The target is subunit IIB of a PTS sugar transporter from Coriobacteriales: MANKRVIIACGNGVATSTVVAAKVKDYCAANGVSIDVTQCRMIELHDKADDYDLVVTTGKFSDPDIKTPCIMAISLLTGINEEPTLQKIVAALQD

The starting design is an 81-residue minibinder: NAEVRRVKRNLRAYFALLVLEAREAKAAGRASARTRRYAHNIVIDAFDYVVDQLDLTDRERREVRNIAERGLRRIDDVFDN

A model of the two together, with the target as the first chain:
């Protein structure tokens, strides 16, 4: 049984994406979705994103050539609209 | 307002993480105008998101703006030293 693959991108380091990864993992597990998480820098997404089931970013990201769905996690860092964003992430992985 | 207080706490924590990331980039030899600009844009985007999503009083907006301005100064201090 294969886990869903999530890539979480930040810009300068791993501190913000680590916080996001913890929240996504906990919420997915609570909703019966098993995931494997990879963290990368935003500049690396162009080459990696289509190997994954979902992209989650800590900042604005746009690349029209990437087919993998992308969710911006600003809500998980500000605390505004946090649960709706987590629900959107789970829904994207349960298709 | 309890929601605004919680959001201010989250922003302070968020911007502390950006400062940590800036230090990591500098230590790795990746400090650049691009690295600084990325961190600035995140602070500005977070400020804009909060102001857009919450109905802040003038006082609350100033308090959130002050948190963002402190974040920008802390990031600049990393790259300037």
């Amino acid at each position: 049984m294969a886990n869903k693959r999530v890539i979480i991108a930040c810009g300068n380091g791993v501190a913000t994406s680590t916080v996001v990864a913890a929240k996504v993992k906990d919420y997915c597990a609570a909703n019966g979705v098993s995931i494997d998480v990879t963290q990368c820098r935003m500049i690396e997404l162009h080459d990696k994103a289509d190997d994954y089931d979902l992209v989650v970013t800590t900042g604005k990201f746009s690349d029209p050539d990437i087919k993998t769905p992308c969710i911006m996690a600003i809500s998980l860092l500000t605390g505004i609209n946090e649960e709706p964003t987590l629900q959107k992430i789970v829904a994207a992985l349960q298709d | 307002n309890a929601e605004v207080r919680r959001v201010k706490r989250n922003l302070r924590a968020y911007f502390a993480l950006l400062v940590l990331e800036a230090r990591e980039a500098k230590a790795a030899g990746r400090a650049s105008a691009r690295t600084r600009r990325y961190a600035h844009n995140i602070v500005i985007d977070a400020f804009d998101y909060v102001v857009d999503q919450l109905d802040l009083t003038d006082r609350e907006r100033r308090e959130v703006r002050n948190i963002a301005e402190r974040g920008l100064r802390r990031i600049d201090d990393v790259f300037d030293n």

The site has two main parts. One is the target's glycine-rich loop after Cys10, which runs into a helix at Ala15 and Thr16. The other is a largely nonpolar patch formed by target Ile74, Leu77, Thr78 and Ile80, with Thr58, Gly59, Lys60 and Met72 nearby. The binder covers both using two helices and adjoining loops.

All structures and binding outcomes here are predictions, with no measurements behind them. Each step is compared with the reference, the best design so far, which is initially the starting design.

## Step 1: E24W+Y49R

Binder Glu24, in helix 1, grazes target Gly13 and Val14. Binder Tyr49, in helix 2, lies against target Ile74, Thr78 and Ile80, and hydrogen-bonds to the Ile80 backbone and Asn81. For this variant, the predicted strength of binding shrinks sharply. No reliable pose emerges. Putting a charge on the nonpolar patch is a plausible cause, though the bulky tryptophan may contribute.

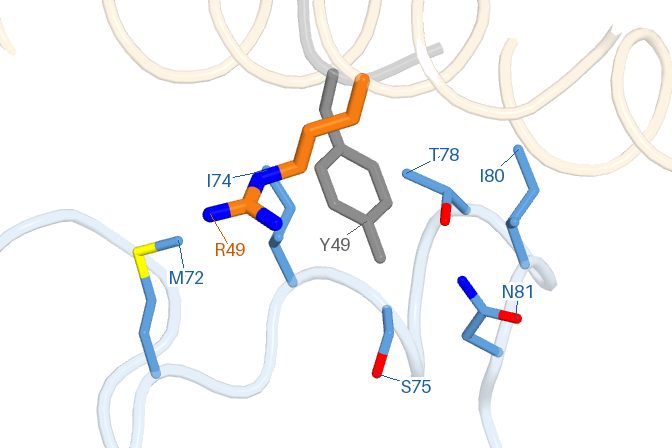
Y49R near target Ile74, Thr78 and Ile80, with the old side chain gray, the new one orange and target residues blue. In every panel, a dashed line is a polar contact in that particular model; the text goes by what most predictions agree on, which may be fewer bonds.

## Step 2: E21R+R30M

Binder Glu21, in helix 1, hydrogen-bonds to the backbone of target Ala15 and Thr16 and to the Thr16 side chain. Binder loop residue Arg30 bonds to the target's Asn12 backbone, close to the like-charged Arg41. Calculations indicate that the pair strongly disfavors complex formation, leaving the pose uncertain. Backbone NH groups at the start of a helix suit a carboxylate, so the charge reversal is the likelier culprit.

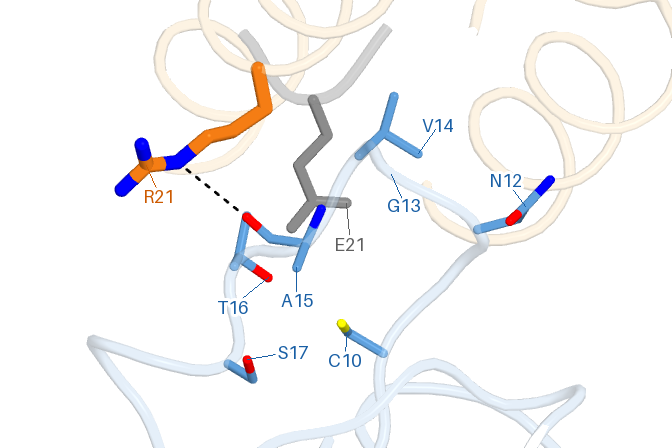
E21R beside target Asn12, Ala15 and Thr16.

## Step 3: L11K+L18A+E21Q

In binder helix 1, Leu11 brushes target Thr78, Leu18 brushes Thr16, and Glu21 bonds to Ala15 and Thr16. Together, the substitutions hurt modelled binding badly, and the binder has no dependable placement. Glutamine keeps glutamate's length without its charge, which may matter here, but losing two leucines could also unsettle the helix packing.

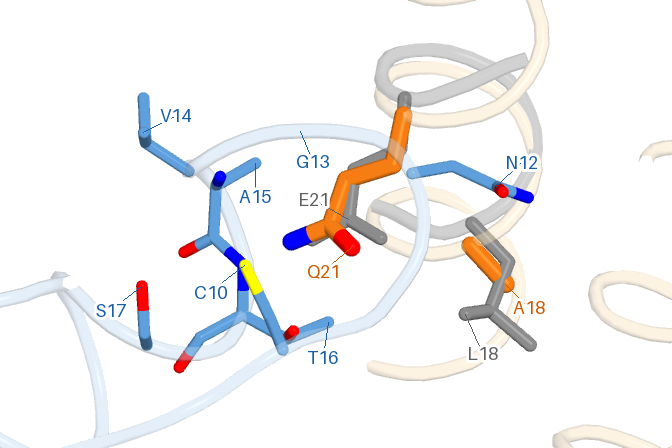
E21Q and L18A near target Ala15 and Thr16, with the variant laid onto the earlier design's pose.

## Step 4: L17A+L54G

Binder Leu17, in helix 1, rests on target Ala15, Thr16 and Val19, while Leu54, in a binder loop, covers target Ile80. Predicted affinity diminishes versus the reference. Ala17 only skims target Thr16, Gly54 hardly reaches Ile80, and binder Gln53 also stops packing there. Both substitutions remove nonpolar surface, which probably accounts for the decline.

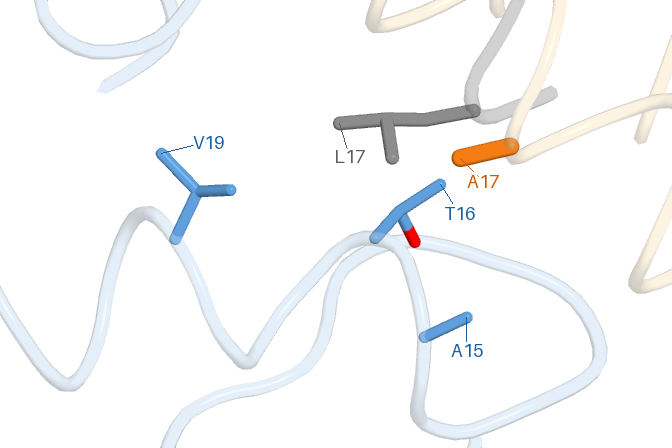
L17A beside target Ala15, Thr16 and Val19.

## Step 5: V7S+T35L

Binder Val7, in helix 1, touches target Ile80. Binder Thr35, in helix 2, sits against target Asn12 and bonds to it through its own backbone. The computed strength of binding shrinks greatly, with no trustworthy pose. Serine offers an isoleucine little to pack against, and leucine may crowd Asn12; the two effects cannot be separated.

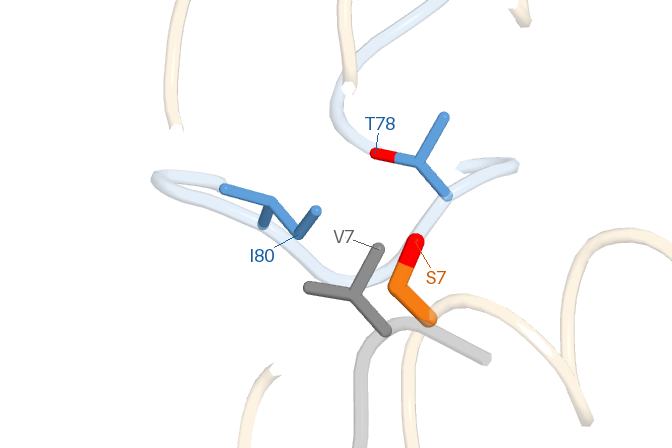
V7S near target Thr78 and Ile80.

## Step 6: V7N

Binder Val7, the neighbor of target Ile80, now changes alone. Calculations indicate that asparagine disfavors complex formation. Asn7 still touches Ile80 and adds a hydrogen bond to the target's Thr78 backbone, but binder Asn10 loses its packing on Thr78 and Leu17 its packing on target Ala15. The extra bond apparently does not repay placing a polar amide against a nonpolar side chain.

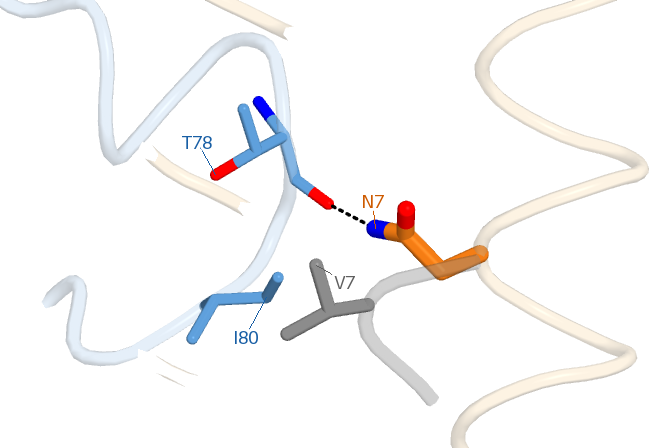
V7N beside target Thr78 and Ile80.

## Step 7: L18Y+V50K+Q53E

Binder Leu18 lightly touches target Thr16. In binder helix 2, Val50 contacts target Thr78 and Ile80, and Gln53 contacts Ile80 while bonding to Asn81. The combination severely hurts predicted binding and yields no credible pose. Two new charges around Ile80 could be costly to bury, and the ring at position 18 may not fit.

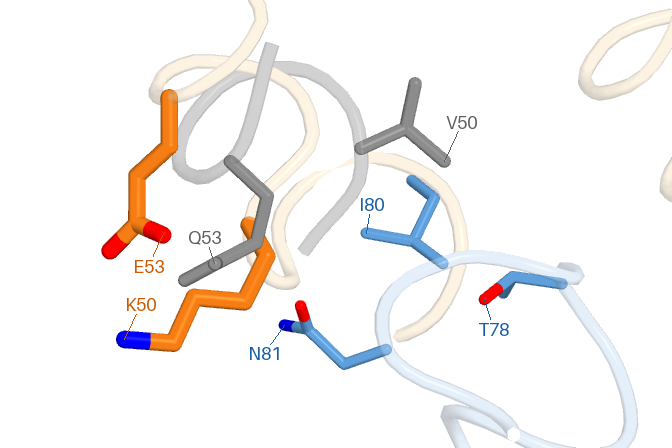
V50K and Q53E near target Thr78, Ile80 and Asn81, with the variant laid onto the earlier design's pose.

## Step 8: E21N+Y49R+Q53I

Binder Glu21 bonds to target Ala15 and Thr16, while binder Tyr49 and Gln53 both meet target Ile80 and Asn81. Modelled affinity falls far below the reference, and the pose is unresolved. Asparagine is shorter than glutamate and neutral, and arginine again replaces the tyrosine ring, so both parts of the site may suffer at once.

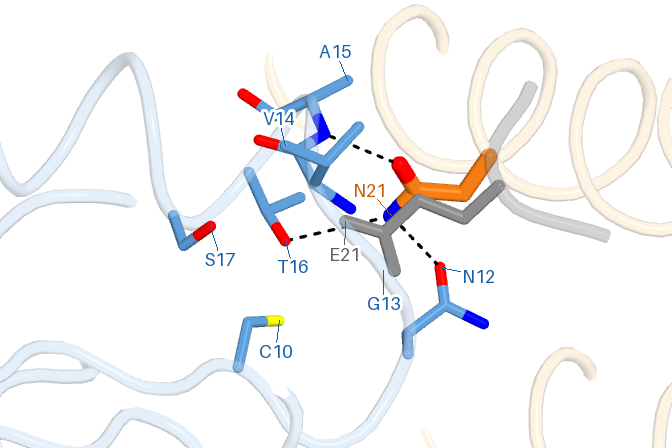
E21N near target Asn12, Ala15 and Thr16.

## Step 9: L17W+E24Y+Q53D

Binder Leu17 lies on target Ala15, Thr16 and Val19, Glu24 skirts target Gly13 and Val14, and Gln53 meets target Ile80 and Asn81. The predicted strength of binding drops steeply, with no settled pose. Two large rings may crowd the target's loop and helix, or aspartate may sit poorly beside Ile80.

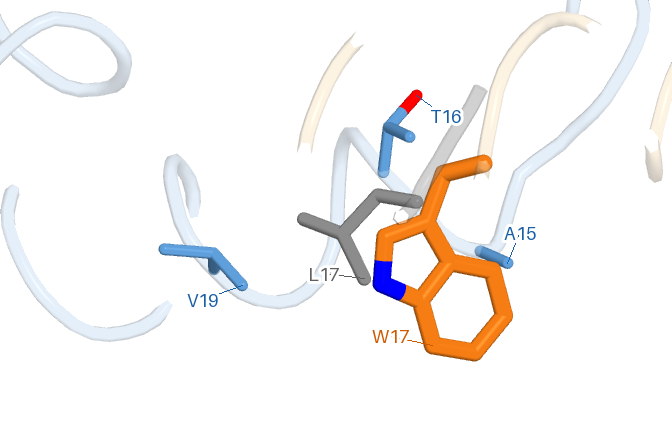
L17W near target Ala15, Thr16 and Val19.

## Step 10: Y38Q+D45L

In binder helix 2, Tyr38 contacts target Gly11 and Met42, and Asp45 forms a salt bridge with target Lys60. Calculations indicate that the pair favors complex formation, and it becomes the reference.

Gln38 makes only glancing contacts, while Leu45 settles on target Gly59 and Met72. Binder Glu21 gains backbone hydrogen bonds to target Asn12 and Gly13, and binder Ala46 reaches target Ile74. Nonpolar packing and a better-seated Glu21 may outweigh the lost salt bridge, but neither substitution can be credited alone.

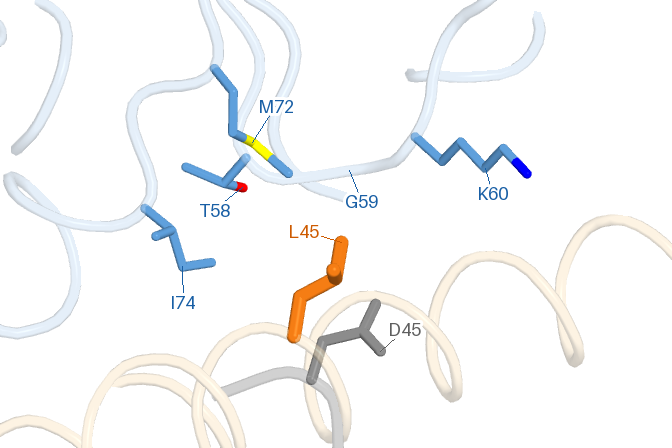
D45L beside target Gly59, Lys60 and Met72.

## Step 11: L11M+L45A+Y49K

Binder Leu11 grazes target Leu77 and Thr78, Leu45 covers target Gly59 and Met72, and Tyr49 spans the target's Ile74 to Ile80 patch. This set hurts computed binding heavily, and no firm pose is found. Alanine probably gives up the new packing, while lysine brings charge to the nonpolar patch.

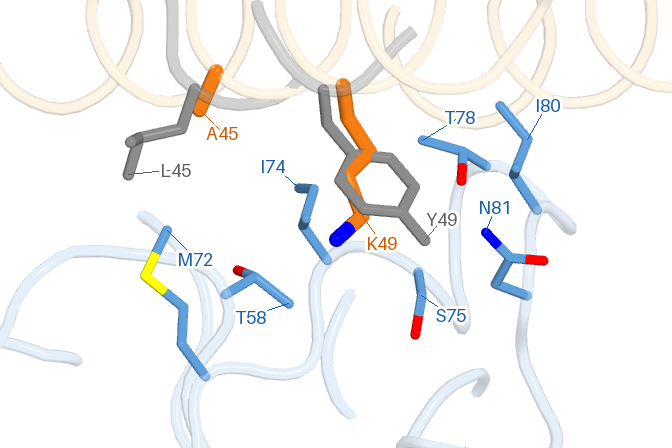
Y49K and L45A near target Met72, Ile74, Thr78 and Ile80.

## Step 12: I42V

Binder Ile42, in helix 2, loosely faces target Cys10, Gly11, Thr58, Gly59, Ile74 and Leu77. Predicted affinity stays about level with the reference, and the substitution is not carried forward. Val42 keeps nearly the same faint contacts, suggesting that the extra carbon of isoleucine does little here.

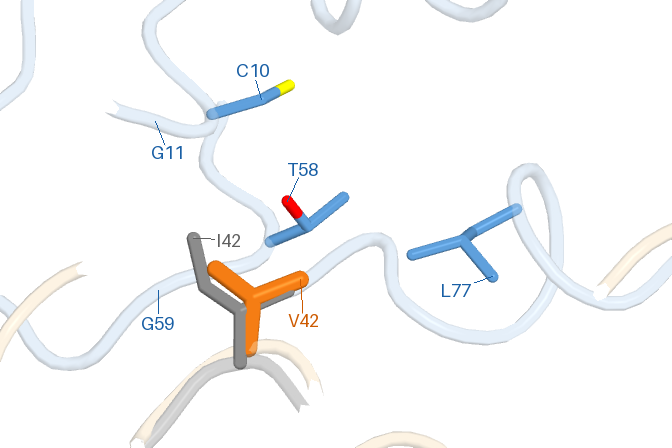
I42V near target Cys10, Thr58, Gly59 and Leu77.

## Step 13: R30A+L45Q+L54T

Binder Arg30 lies against target Arg41, Leu45 against target Gly59 and Met72, and Leu54 against target Ile80. The modelled strength of binding shrinks markedly. Ala30 has no lasting contact, Gln45 shifts to target Lys60 and bonds to its backbone, and Thr54 scarcely reaches Ile80. Binder Glu21 also lets go of target Asn12. These losses seem to outweigh any relief from separating the two arginines.

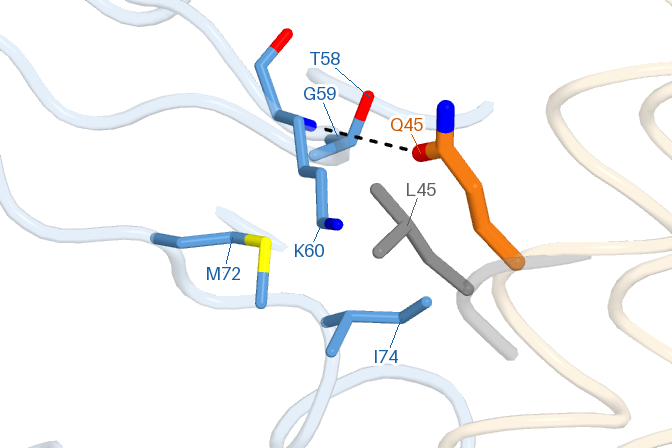
L45Q beside target Gly59, Lys60 and Met72.

## Step 14: I42D

Binder Ile42 still makes only light contact with the target around Cys10, Gly11 and Gly59. Calculations indicate that aspartate favors complex formation, and this variant becomes the reference. Asp42 merely grazes target Gly11 and Gly59, so its own contacts do not explain the gain. The benefit may be indirect: binder Gln38 now packs against target Gly11 and Asn12, and binder Tyr14 against target Ile74.

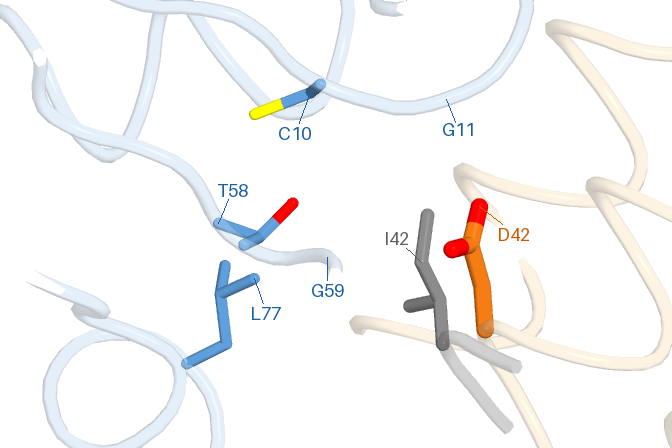
I42D near target Cys10, Gly11 and Gly59.

## Step 15: L18F

Binder Leu18 just brushes target Thr16. Phenylalanine here hurts predicted binding greatly. Phe18 does pack on Thr16, while binder Tyr14 trades target Ile74 for Val19. The contacts hardly explain so large a loss, though the ring may disturb how helix 1 sits.

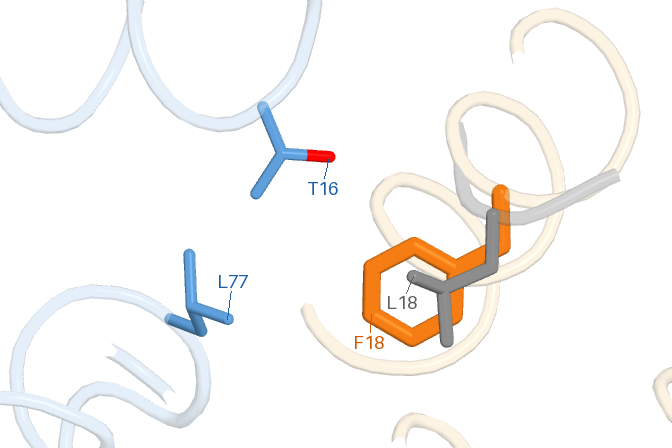
L18F beside target Thr16 and Leu77.

## Step 16: V7I+Y14S+L45Y

Binder Val7 touches target Ile80, Tyr14 in helix 1 lies on target Thr16, Ile74 and Leu77, and Leu45 meets target Gly59, Lys60 and Met72. Predicted affinity improves over the reference, and all three substitutions are carried forward.

Ile7 keeps the Ile80 contact, Ser14 largely withdraws, and Tyr45 packs on target Gly59, Lys60 and Ile74. Binder Leu18 now rests on target Thr16, and Glu21 reaches target Cys10. Removing one ring may let helix 1 settle while the new ring takes over Ile74, but no substitution is isolated.

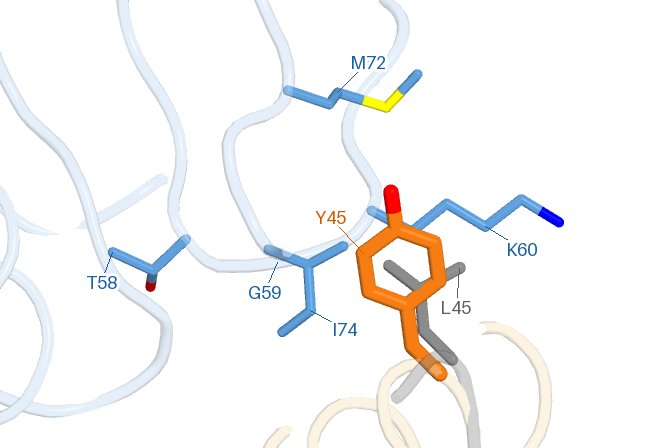
L45Y beside target Gly59, Lys60 and Ile74.

## Step 17: E21R

Binder Glu21 now bonds to the backbone of target Asn12, Ala15 and Thr16, as well as the Thr16 side chain. With arginine, the computed strength of binding collapses, and no reliable pose remains. This single substitution supports the earlier suspicion: the loop appears to need a negatively charged hydrogen-bond acceptor, which arginine, glutamine and asparagine all fail to supply.

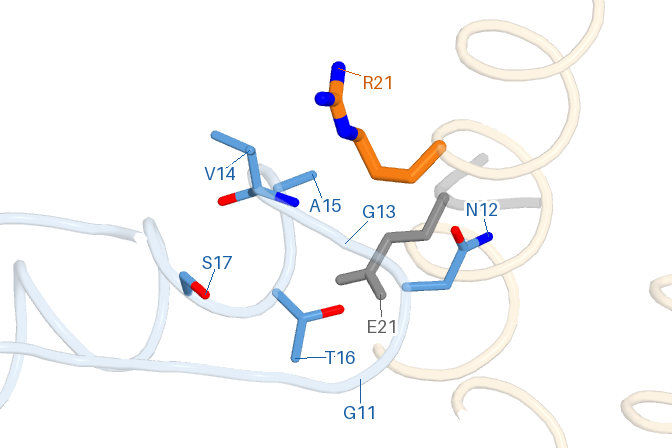
E21R near target Asn12, Gly13, Ala15 and Thr16.

## Step 18: A25K+Y49F

Binder Ala25, in helix 1, is just within reach of target Asn12. Binder Tyr49 covers target Ile74, Ser75, Thr78 and Ile80, bonding to the Ile80 backbone and Asn81. Calculations indicate that the pair strongly disfavors complex formation, and the placement becomes uncertain. Phenylalanine keeps the ring but lacks the hydroxyl, which may be needed; lysine could equally disrupt the approach to Asn12.

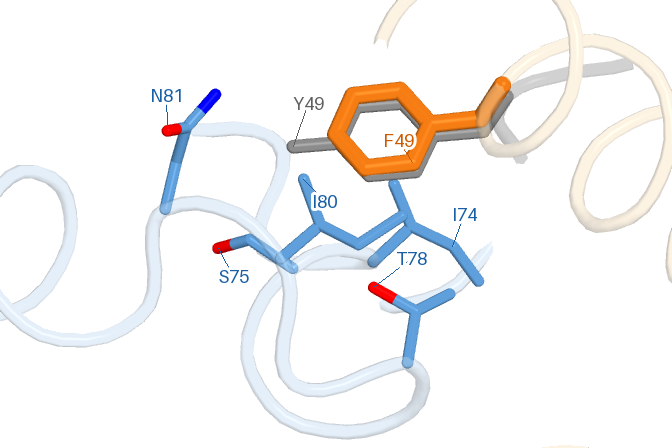
Y49F near target Ile74, Thr78, Ile80 and Asn81.

## Step 19: R34P+Y45R+A46W

In binder helix 2, Arg34 touches target Ile43, Tyr45 covers target Gly59, Lys60 and Ile74, and Ala46 meets Ile74. The combination hurts modelled binding severely. Pro34 loses steady contact and Arg45 leaves Gly59, although Trp46 reaches target Thr16, Ile74 and Leu77 and bonds to the Thr58 backbone. Proline may distort the helix, arginine may repel Lys60, or tryptophan may wedge the surfaces apart.

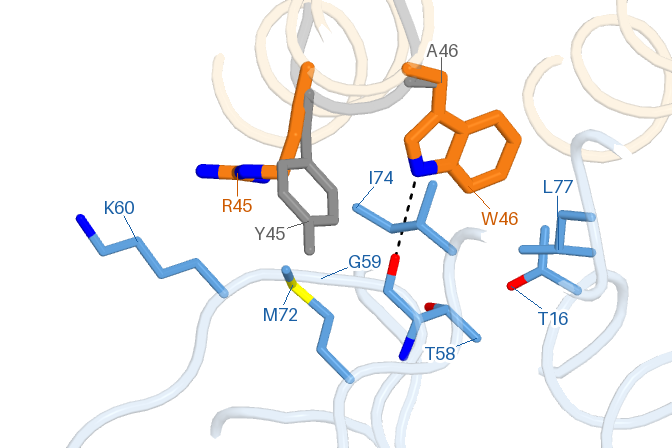
Y45R and A46W near target Thr58, Lys60, Ile74 and Leu77.

## The resulting design

The best design overall comes from step 16: NAEVRRIKRNLRASFALLVLEAREAKAAGRASARTRRQAHNDVIYAFDYVVDQLDLTDRERREVRNIAERGLRRIDDVFDN

It carries V7I+Y14S+Y38Q+I42D+D45Y relative to the start. Its predicted binding is far better, and its interface is modelled with confidence.

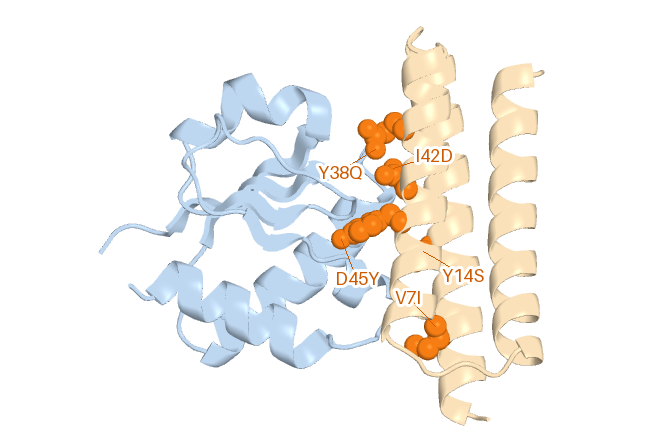
The whole final complex, with the target pale blue, the binder pale orange and side chains that differ from the start as orange spheres.

The predictions favor a glutamate at binder position 21, hydrogen-bonded into the target's Asn12 to Thr16 stretch. Leucines at 17 and 18 support it, with Arg30, Thr35 and Gln38 around target Asn12.

Around target Ile80, they favor nonpolar side chains at binder positions 7, 50 and 54, along with Tyr49 and Gln53, which combine packing with hydrogen bonds. Binder Arg6 and Asn10 bond to the nearby target backbone. Position 45 appears to suit leucine or tyrosine against target Gly59, and position 42 prefers aspartate to isoleucine for reasons that remain unclear. Position 14 can be small, at least alongside Ile7 and Tyr45.

The clearest things to avoid, each computed singly, are arginine at 21, phenylalanine at 18 and asparagine at 7. Evidence from combined substitutions also argues against replacing Tyr49, adding charge around target Ile80, or trimming the leucines that cover the site.